# A nanobody against ribosomal RNA large subunit methyltransferase H

The nanobody covers a mostly helical surface of ribosomal RNA large subunit methyltransferase H, where leucine and isoleucine side chains lie among acidic and basic ones. All structures and binding outcomes here are computed rather than measured.

Target sequence: MNISIISIGKLKEKYLKQGIAEYLKRLSAYAKVEVIELPDEKAPENLSEAEMLIVKEKEGIRILDKISDDTHVIALAIEGKQKSSEEFAVSLDRLATYGKSKVAFVIGGSLGLSSEVMKRSNESLSFSKMTLPHQLMRLVLLEQVYRAFRINRGEPYHK

Starting nanobody: QVQLVETGGGLVQPGGSLRLSCTASGFNIKKSLERWVRQAPGKGLEWLSGIVPGKGIITYADSVKGRFTISRDNAKNTLYLQMNSLQPDDTAVYFCAALILAYDPEKGEDVAYDYWGQGTQVTVSS

Computed backbone of the complex, before any changes:
């Protein structure tokens, strides 16, 4: 199974880069996992609705360019389905069982994902109704993916 | 060089139909995200519909869903907007726009370039 984490914006903090690198090393025993960082669009703080849509579309076309037709796409969105760690592990196991060799998680920028990316997505996932910085969401996602592999293999990690 | 040219605007009575065309040159329309956007008199831009590169996933604004249809003819490098059941509040300048993803070797990354046509006037009145 090949897992891609496609995210808008580049990490600025060394501790986040180091944390992500650590999870990628741990995950290498279970799957091919990569993080694909894409540039965000520079945007003023007080965007009109039309300007926000243009920013999201520009970020969205970059995301869509990294997704092949046979990829199963999971959008991270606050309106997505919330799952326990166990439910998430079951969902990943089902994708592997049904022969989905490519899975992509997509994380938008501060304005969220374009409607085109959402329509391309096969499902949506929410971690919480709470708002998290999108750079931190990458780390949280990698933790949950790692946890899911430990659960599915019956390895001690999840209590 | 990239150009987008809209045609097909005009005067139409309420309930009528128009088909707008947008002919692209300087790029392959199949490889860009195309959309239609309008601007009514004294108002801001309103996004209407888009079609993504490749297989052409299509999206619509709620205000036009069911009345407007976006389509693309790759052989003619032309984008279309079929507008049905037109009402006076559809009166606007209609723009064709394309987002083209191109690699910038100086930045070492893909950049999304946004190109716009000059627009075509649609007027819906009795």
């Amino acid at each position: 199974m090949n897992i891609s984490i496609i995210s808008i914006g580049k990490l600025k903090e060394k501790y986040l880069k180091q944390g992500i690198a650590e999870y990628l090393k741990r995950l290498s025993a279970y799957a091919k996992v990569e993080v694909i960082e894409l540039p965000d669009e520079k945007a003023p703080e007080n965007l009109s609705e039309a300007e926000m849509l243009i920013v999201k579309e520009k970020e969205g076309i970059r995301i869509l360019d990294k997704i092949s037709d046979d990829t199963h796409v999971i959008a991270l969105a606050i309106e997505g389905k919330q799952k326990s760690s166990e439910e998430f592990a079951v969902s990943l196991d089902r994708l592997a069982t049904y022969g989905k060799s490519k899975v992509a998680f997509v994380i938008g920028g501060s304005l969220g994902l374009s409607s085109e990316v959402m329509k391309r997505s096969n499902e949506s996932l929410s971690f919480s109704k709470m708002t998290l910085p999108h750079q931190l969401m990458r780390l949280v996602l990698l933790e949950q993916v790692y946890r899911a592999f430990r659960i599915n293999r019956g390895e001690p990690y999840h209590k | 060089q990239v150009q987008l040219v809209e045609t097909g605007g005009g005067l139409v009575q309420p309930g009528g139909s128009l088909r707008l065309s947008c002919t692209a040159s300087g790029f392959n329309i199949k490889k860009s995200l195309e959309r239609w956007v309008r601007q009514a008199p004294g108002k801001g831009l309103e996004w209407l519909s888009g079609i993504v590169p490749g297989k052409g996933i299509i999206t619509y604004a709620d205000s036009v869903k069911g009345r407007f249809t976006i389509s693309r003819d790759n052989a003619k490098n032309t984008l279309y907007l079929q507008m049905n059941s037109l009402q006076p509040d559809d009166t606007a300048v209609y723009f064709c726009a394309a987002l083209i993803l191109a690699y910038d070797p100086e930045k070492g990354e893909d950049v999304a370039y946004d190109y716009w046509g000059q627009g075509t006037q649609v007027t819906v009145s009795s």

Numbering runs sequentially along each chain, not by an antibody scheme. Each trial mutates the template, meaning the best nanobody so far. CDR1, CDR2 and CDR3 are its variable loops.

## Trial 1: K55R, I58Q, A112Y

With K55R and I58Q in CDR2 and A112Y in CDR3, the nanobody is predicted to bind far worse. In the template, K55 forms a salt bridge with target D69, the I58 backbone hydrogen-bonds to target K119, and A112 rests against target K58. The variant cannot be placed reliably. Tyrosine may be too large for the alanine's space, but no mutation is tested alone.

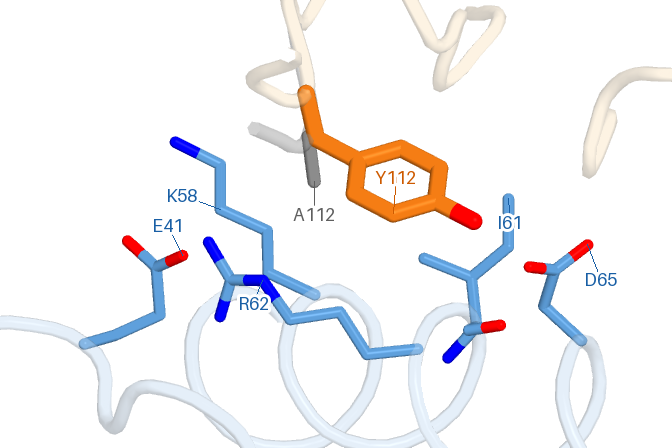
A112Y, laid onto the template's pose near target K58, I61 and R62, with the old side chain gray, the new one orange and target residues blue. These views use one predicted model apiece and draw its polar contacts as dashes; some don't hold up in repeat predictions, and the text doesn't count them.

## Trial 2: L99R

L99R in CDR3 is predicted to bind far worse. The leucine lies against target E57 and K58, while the arginine variant has no dependable modelled position. Both target residues have hydrocarbon stems beneath their charged tips, which probably suit a compact nonpolar partner better than a long, charged one.

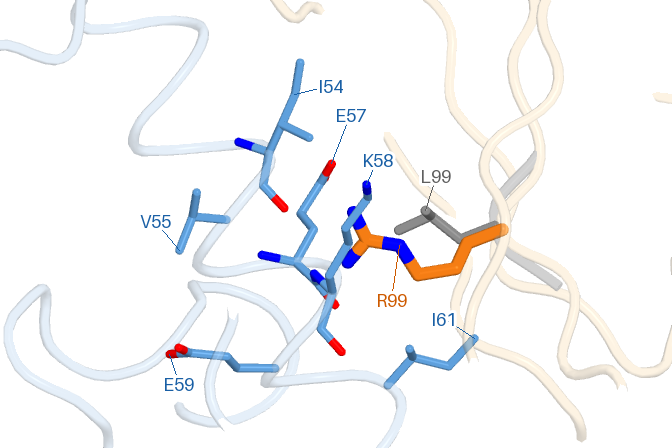
L99R, laid onto the template's pose near target E57, K58 and I61.

## Trial 3: L101I

The CDR3 mutation L101I makes predicted binding far worse. L101 sits against target I61, R62 and D65, and with isoleucine the arrangement of the complex becomes uncertain. The two side chains are alike in size and hydrophobicity, so the position of the branch seems to matter here.

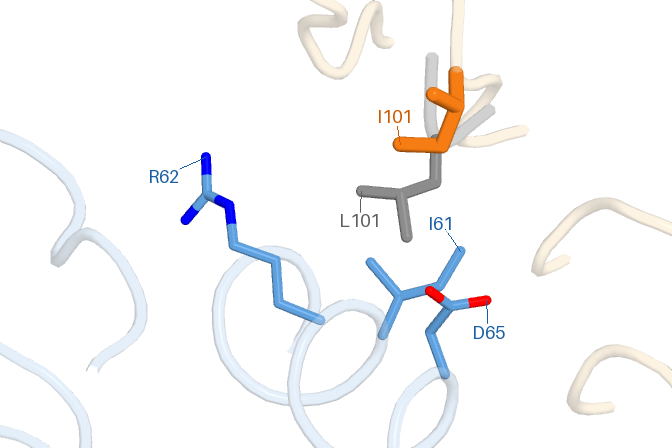
L101I, overlaid on the template's pose beside target I61, R62 and D65.

## Trial 4: D110N

Carrying D110N in CDR3, the nanobody is predicted to bind far worse. D110 lies close to target D65, so removing its negative charge might be expected to relieve repulsion. Instead, no reliable complex emerges. The contacts do not explain this, though the aspartate may help shape its own loop.

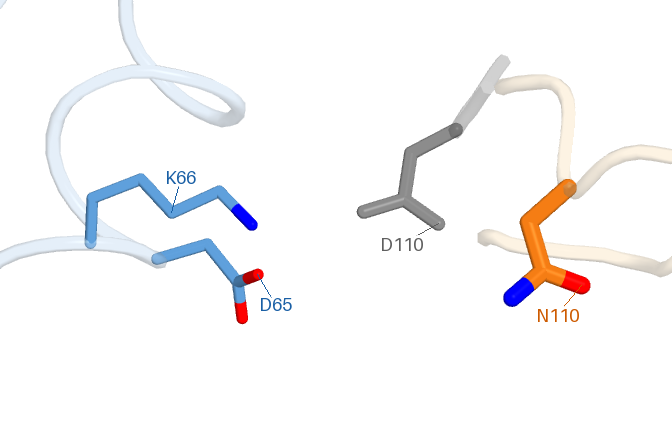
D110N, overlaid on the template's pose near target D65 and K66.

## Trial 5: V52L, I57L, I58F

Together, the CDR2 mutations V52L, I57L and I58F leave predicted binding about the same, and the template stays. L52 keeps valine's contacts with target L64 and E116. L57 only grazes target K119 and R120, and F58 lacks the backbone hydrogen bond to K119.

Elsewhere, binder T59 loses its packing against target S115 and E116. In the framework, L45 reaches target A50, while W47 meets target S115 and moves its hydrogen bond from E57 to E116. These gains and losses may cancel.

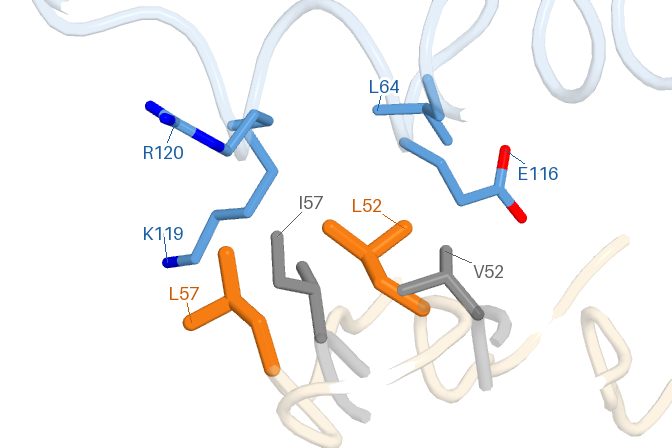
V52L and I57L with target L64, E116, K119 and R120.

## Trial 6: L33Y, I57Q, L101N

The combination of L33Y in CDR1, I57Q in CDR2 and L101N in CDR3 is predicted to bind far worse. In the template, L33 touches target E116, I57 lies along target K119 and R120, and L101 covers the area around target I61. The variant's placement is unreliable. Each replacement is more polar and may weaken this packing, but their effects cannot be separated.

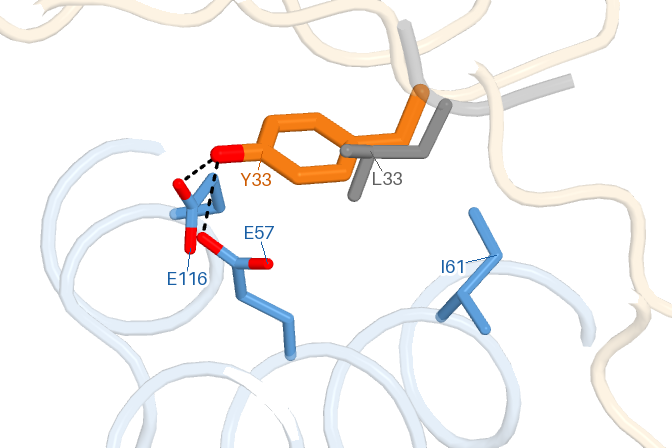
L33Y with target E57, I61 and E116.

## Trial 7: R35Y, T59H, A112Q

R35Y in CDR1, T59H in CDR2 and A112Q in CDR3 give far worse predicted binding. Tyrosine cannot reproduce the salt bridge from R35 to target E57. The other mutations enlarge small residues already in contact, T59 with target S115, E116 and K119, and A112 with target K58. Lost charge pairing and crowding are both plausible, with no trustworthy structure to decide between them.

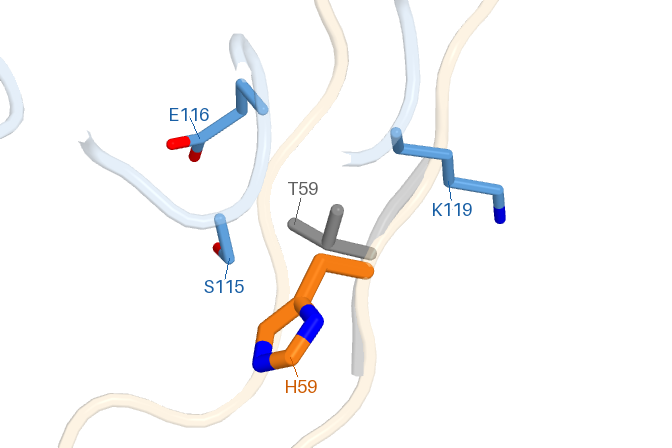
T59H, placed on the template's pose beside target S115, E116 and K119.

## Trial 8: L33R, V52I, A112P

A variant with L33R in CDR1, V52I in CDR2 and A112P in CDR3 is predicted to bind far worse. The original residues all pack against the target: L33 at E116, V52 at L64 and E116, and A112 at K58. The new contacts are too uncertain to read. Proline may distort CDR3, or the larger side chains may fit poorly.

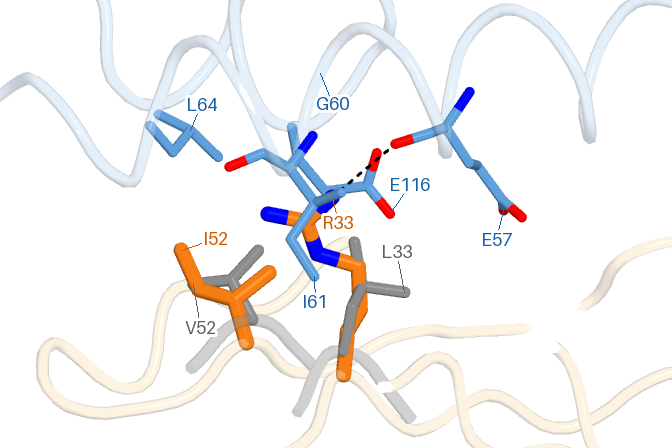
L33R and V52I with target E57, I61, L64 and E116.

## Trial 9: L99I

L99I in CDR3 is predicted to bind better and becomes the template. Isoleucine keeps the contacts with target E57 and K58 and also reaches I61. Binder W47 gains packing against target L53, while binder L33 loses it against target E116. Unlike the arginine of trial 2, isoleucine keeps the position compact and nonpolar, and its branch nearer the backbone may fit this helix more closely. The same swap has the opposite effect at position 101, so the preference is local.

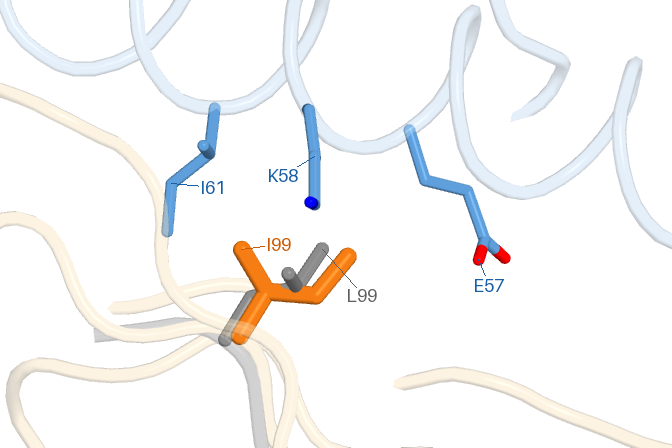
L99I with target E57, K58 and I61.

## Trial 10: N28D, R35H, A102R

With N28D and R35H in CDR1 and A102R in CDR3, the nanobody is predicted to bind better, and all three enter the template. H35 replaces the salt bridge to target E57 with a hydrogen bond. Positions 28 and 102 make no lasting target contact before or after. Binder D114 gains a salt bridge to target K58, and binder W116 settles against target I54. A small shift of CDR3 may underlie the gain, which cannot be assigned to one mutation.

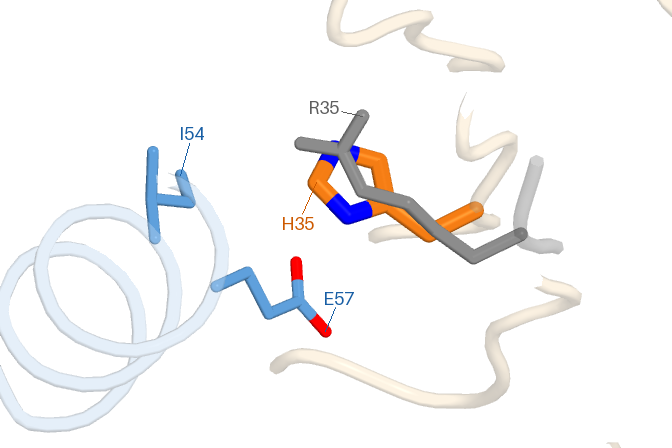
R35H with target I54 and E57.

## Trial 11: G50R, K55T, D114N

G50R and K55T in CDR2, joined by D114N in CDR3, make predicted binding far worse. The last two remove the charges behind the salt bridges to target D69 and K58, respectively. G50R adds a long side chain where glycine only skims target E116. Any of these could be responsible, and the variant yields no convincing complex.

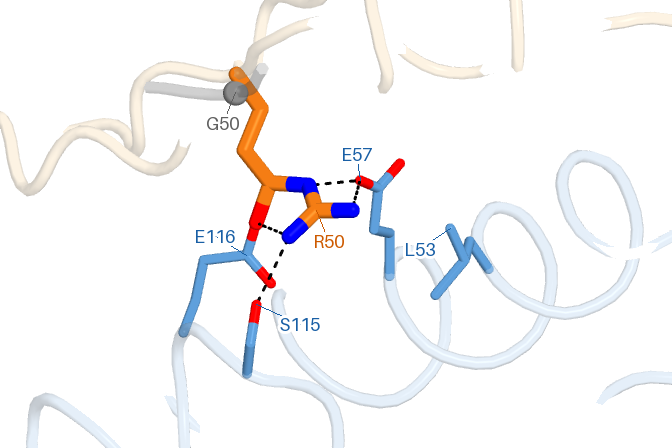
G50R with target L53, E57, S115 and E116.

## Trial 12: I58V

I58V in CDR2 is predicted to bind about as well as the template and is not kept. Valine retains the hydrogen bond to target K119. That bond uses the binder's backbone, which probably explains why trimming the side chain matters little.

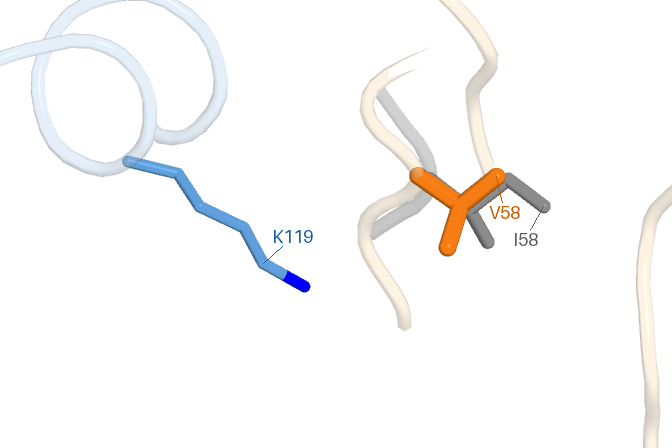
I58V with target K119.

## Trial 13: G50K, I57W, D110L

Combining G50K and I57W in CDR2 with D110L in CDR3 gives a design predicted to bind worse. K50 forms salt bridges with target E57 and E116 and a hydrogen bond to S115. However, binder W47 loses its hydrogen bond to E57, and binder T59 loses its packing against S115 and its hydrogen bond to E116. The lysine may simply take over its neighbours' partners.

W57 touches target K119 but no longer R120, L110 hardly reaches target R62 and D65, and binder D114 picks up target I54. Any of the three mutations may contribute to the decline.

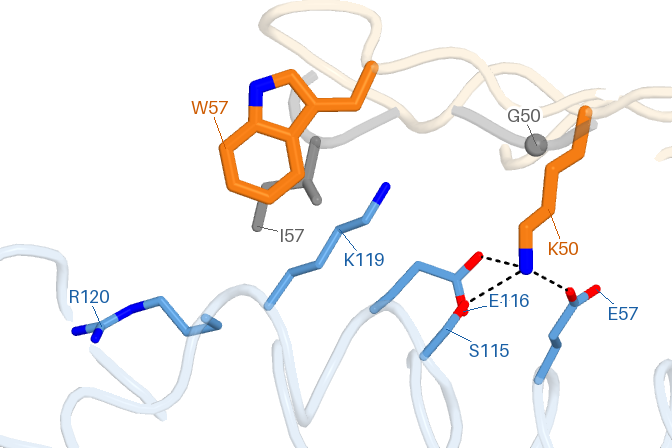
G50K and I57W with target E57, S115, E116, K119 and R120.

## Trial 14: K55R, I58E, I99W

After K55R and I58E in CDR2 and I99W in CDR3, predicted binding is far worse. R55 sits near the similarly charged target R120 instead of pairing with D69, and E58 loses the backbone bond to target K119. W99 lies against target K58, I61 and R62, leaving E57.

Binder H35, L101 and A112 also lose their respective interactions with target E57, I61 and K58. This suggests that the bulky tryptophan displaces its neighbours, although the CDR2 changes may share the blame.

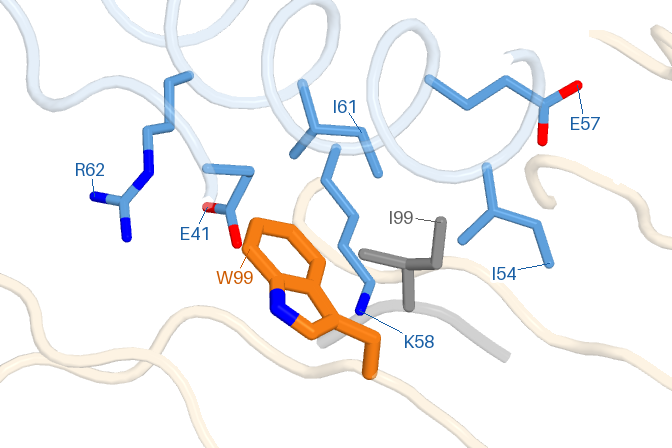
I99W with target E57, K58, I61 and R62.

## Trial 15: G54S

The CDR2 mutation G54S is predicted to bind better and is carried forward. Neither glycine nor serine holds a contact with the target. Binder K31, however, gains packing and a salt bridge with target D65. Binder K55 trades packing against target D69 for a hydrogen bond to the backbone of target I67, and binder P53 leaves target I61. Serine is less flexible than glycine and may act indirectly, by changing how the loop sits.

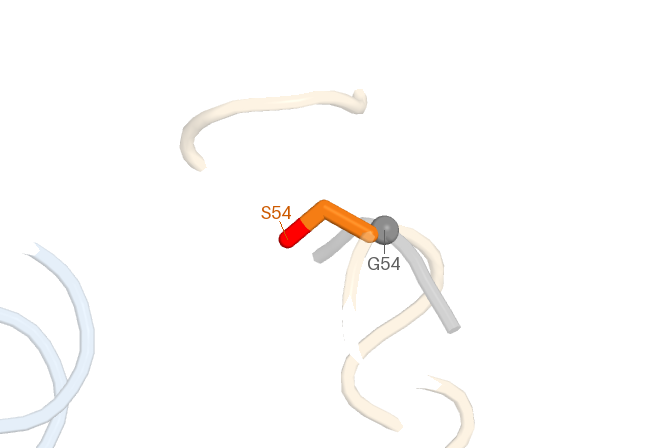
G54S, with no target residue close enough to be drawn.

## Trial 16: S32A, H35R, P53A

With S32A and H35R in CDR1 and P53A in CDR2, the design is predicted to bind better and becomes the template. H35 by now only brushes target I54 and E57, and arginine restores the salt bridge to E57. A32, like the serine, scarcely meets target I61, and position 53 has no stable contact either way. Binder D114 loses its interactions with target K58, as does binder W116 with target I54.

The restored bridge may help, but both directions of the swap at position 35 accompany a gain, each time with other mutations. Neither residue is shown to be superior alone.

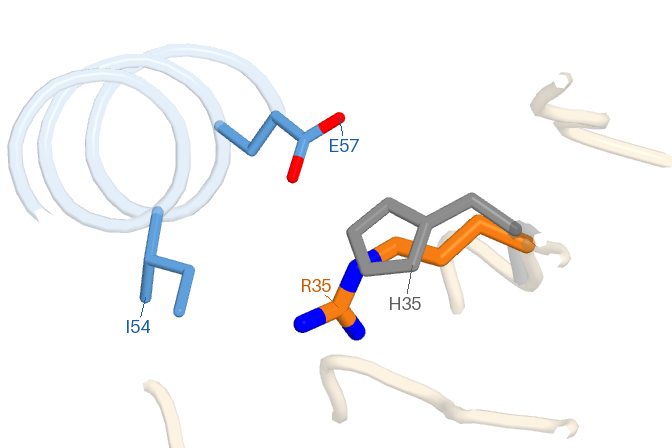
H35R with target I54 and E57.

## Trial 17: A112L

A112L in CDR3 is predicted to bind worse, so alanine stays. Leucine still rests against target K58, and binder W47, D110 and D114 gain contacts with target E57, R62 and K58, respectively. Across the interface, binder V52 loses packing against target E116, and binder T59 against target K119. The extra bulk may tilt the nanobody at the expense of CDR2.

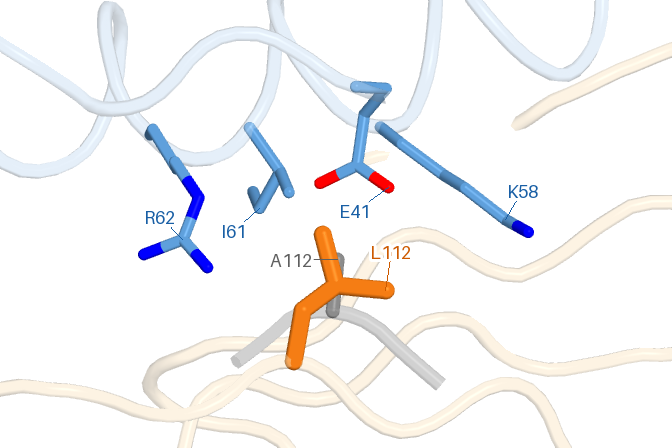
A112L with target E41, K58, I61 and R62.

## The final design

The best design is that of trial 16, which is predicted to bind far better than the start. It carries N28D, S32A, P53A, G54S, L99I and A102R, with position 35 back to arginine.

Final sequence: QVQLVETGGGLVQPGGSLRLSCTASGFDIKKALERWVRQAPGKGLEWLSGIVASKGIITYADSVKGRFTISRDNAKNTLYLQMNSLQPDDTAVYFCAAIILRYDPEKGEDVAYDYWGQGTQVTVSS

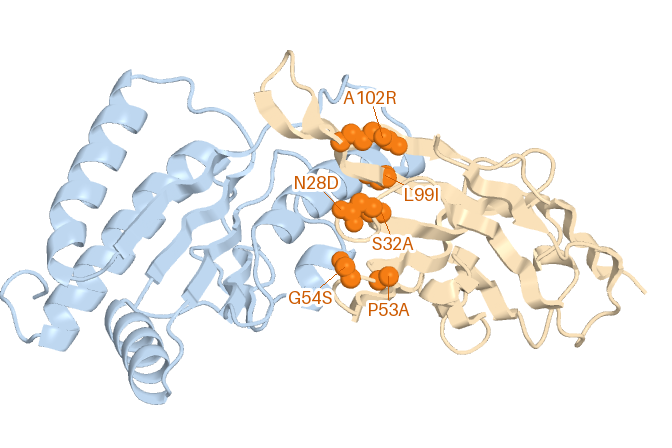
The whole final complex, with the target pale blue, the binder pale orange and side chains that differ from the start as orange spheres.

## What this target wants from a binder

Along the target helix from E57 to D65, the predictions favor closely fitted nonpolar side chains in CDR3: isoleucine at 99, leucine at 101 and a small alanine at 112. Polar contacts flank them. Binder K31 pairs with target D65, while target E57 accepts hydrogen bonding from binder W47 and a donor at binder position 35, arginine in the final design.

On the target patch from S115 to R120, the favored design uses modest, branched side chains at binder V52, I57 and T59, with L33 alongside. Binder position 58 bonds through its backbone and accepts valine. Serine is favored over glycine at 54, next to a K55 that reaches the backbone of target L64 and I67.

The predictions argue against arginine at binder position 99, isoleucine at 101, asparagine at 110 and added bulk at 112. Tryptophan at 99 and long basic residues at 50 also look unfavorable, though they appear only in combinations. A new salt bridge is best judged together with the contacts it may displace.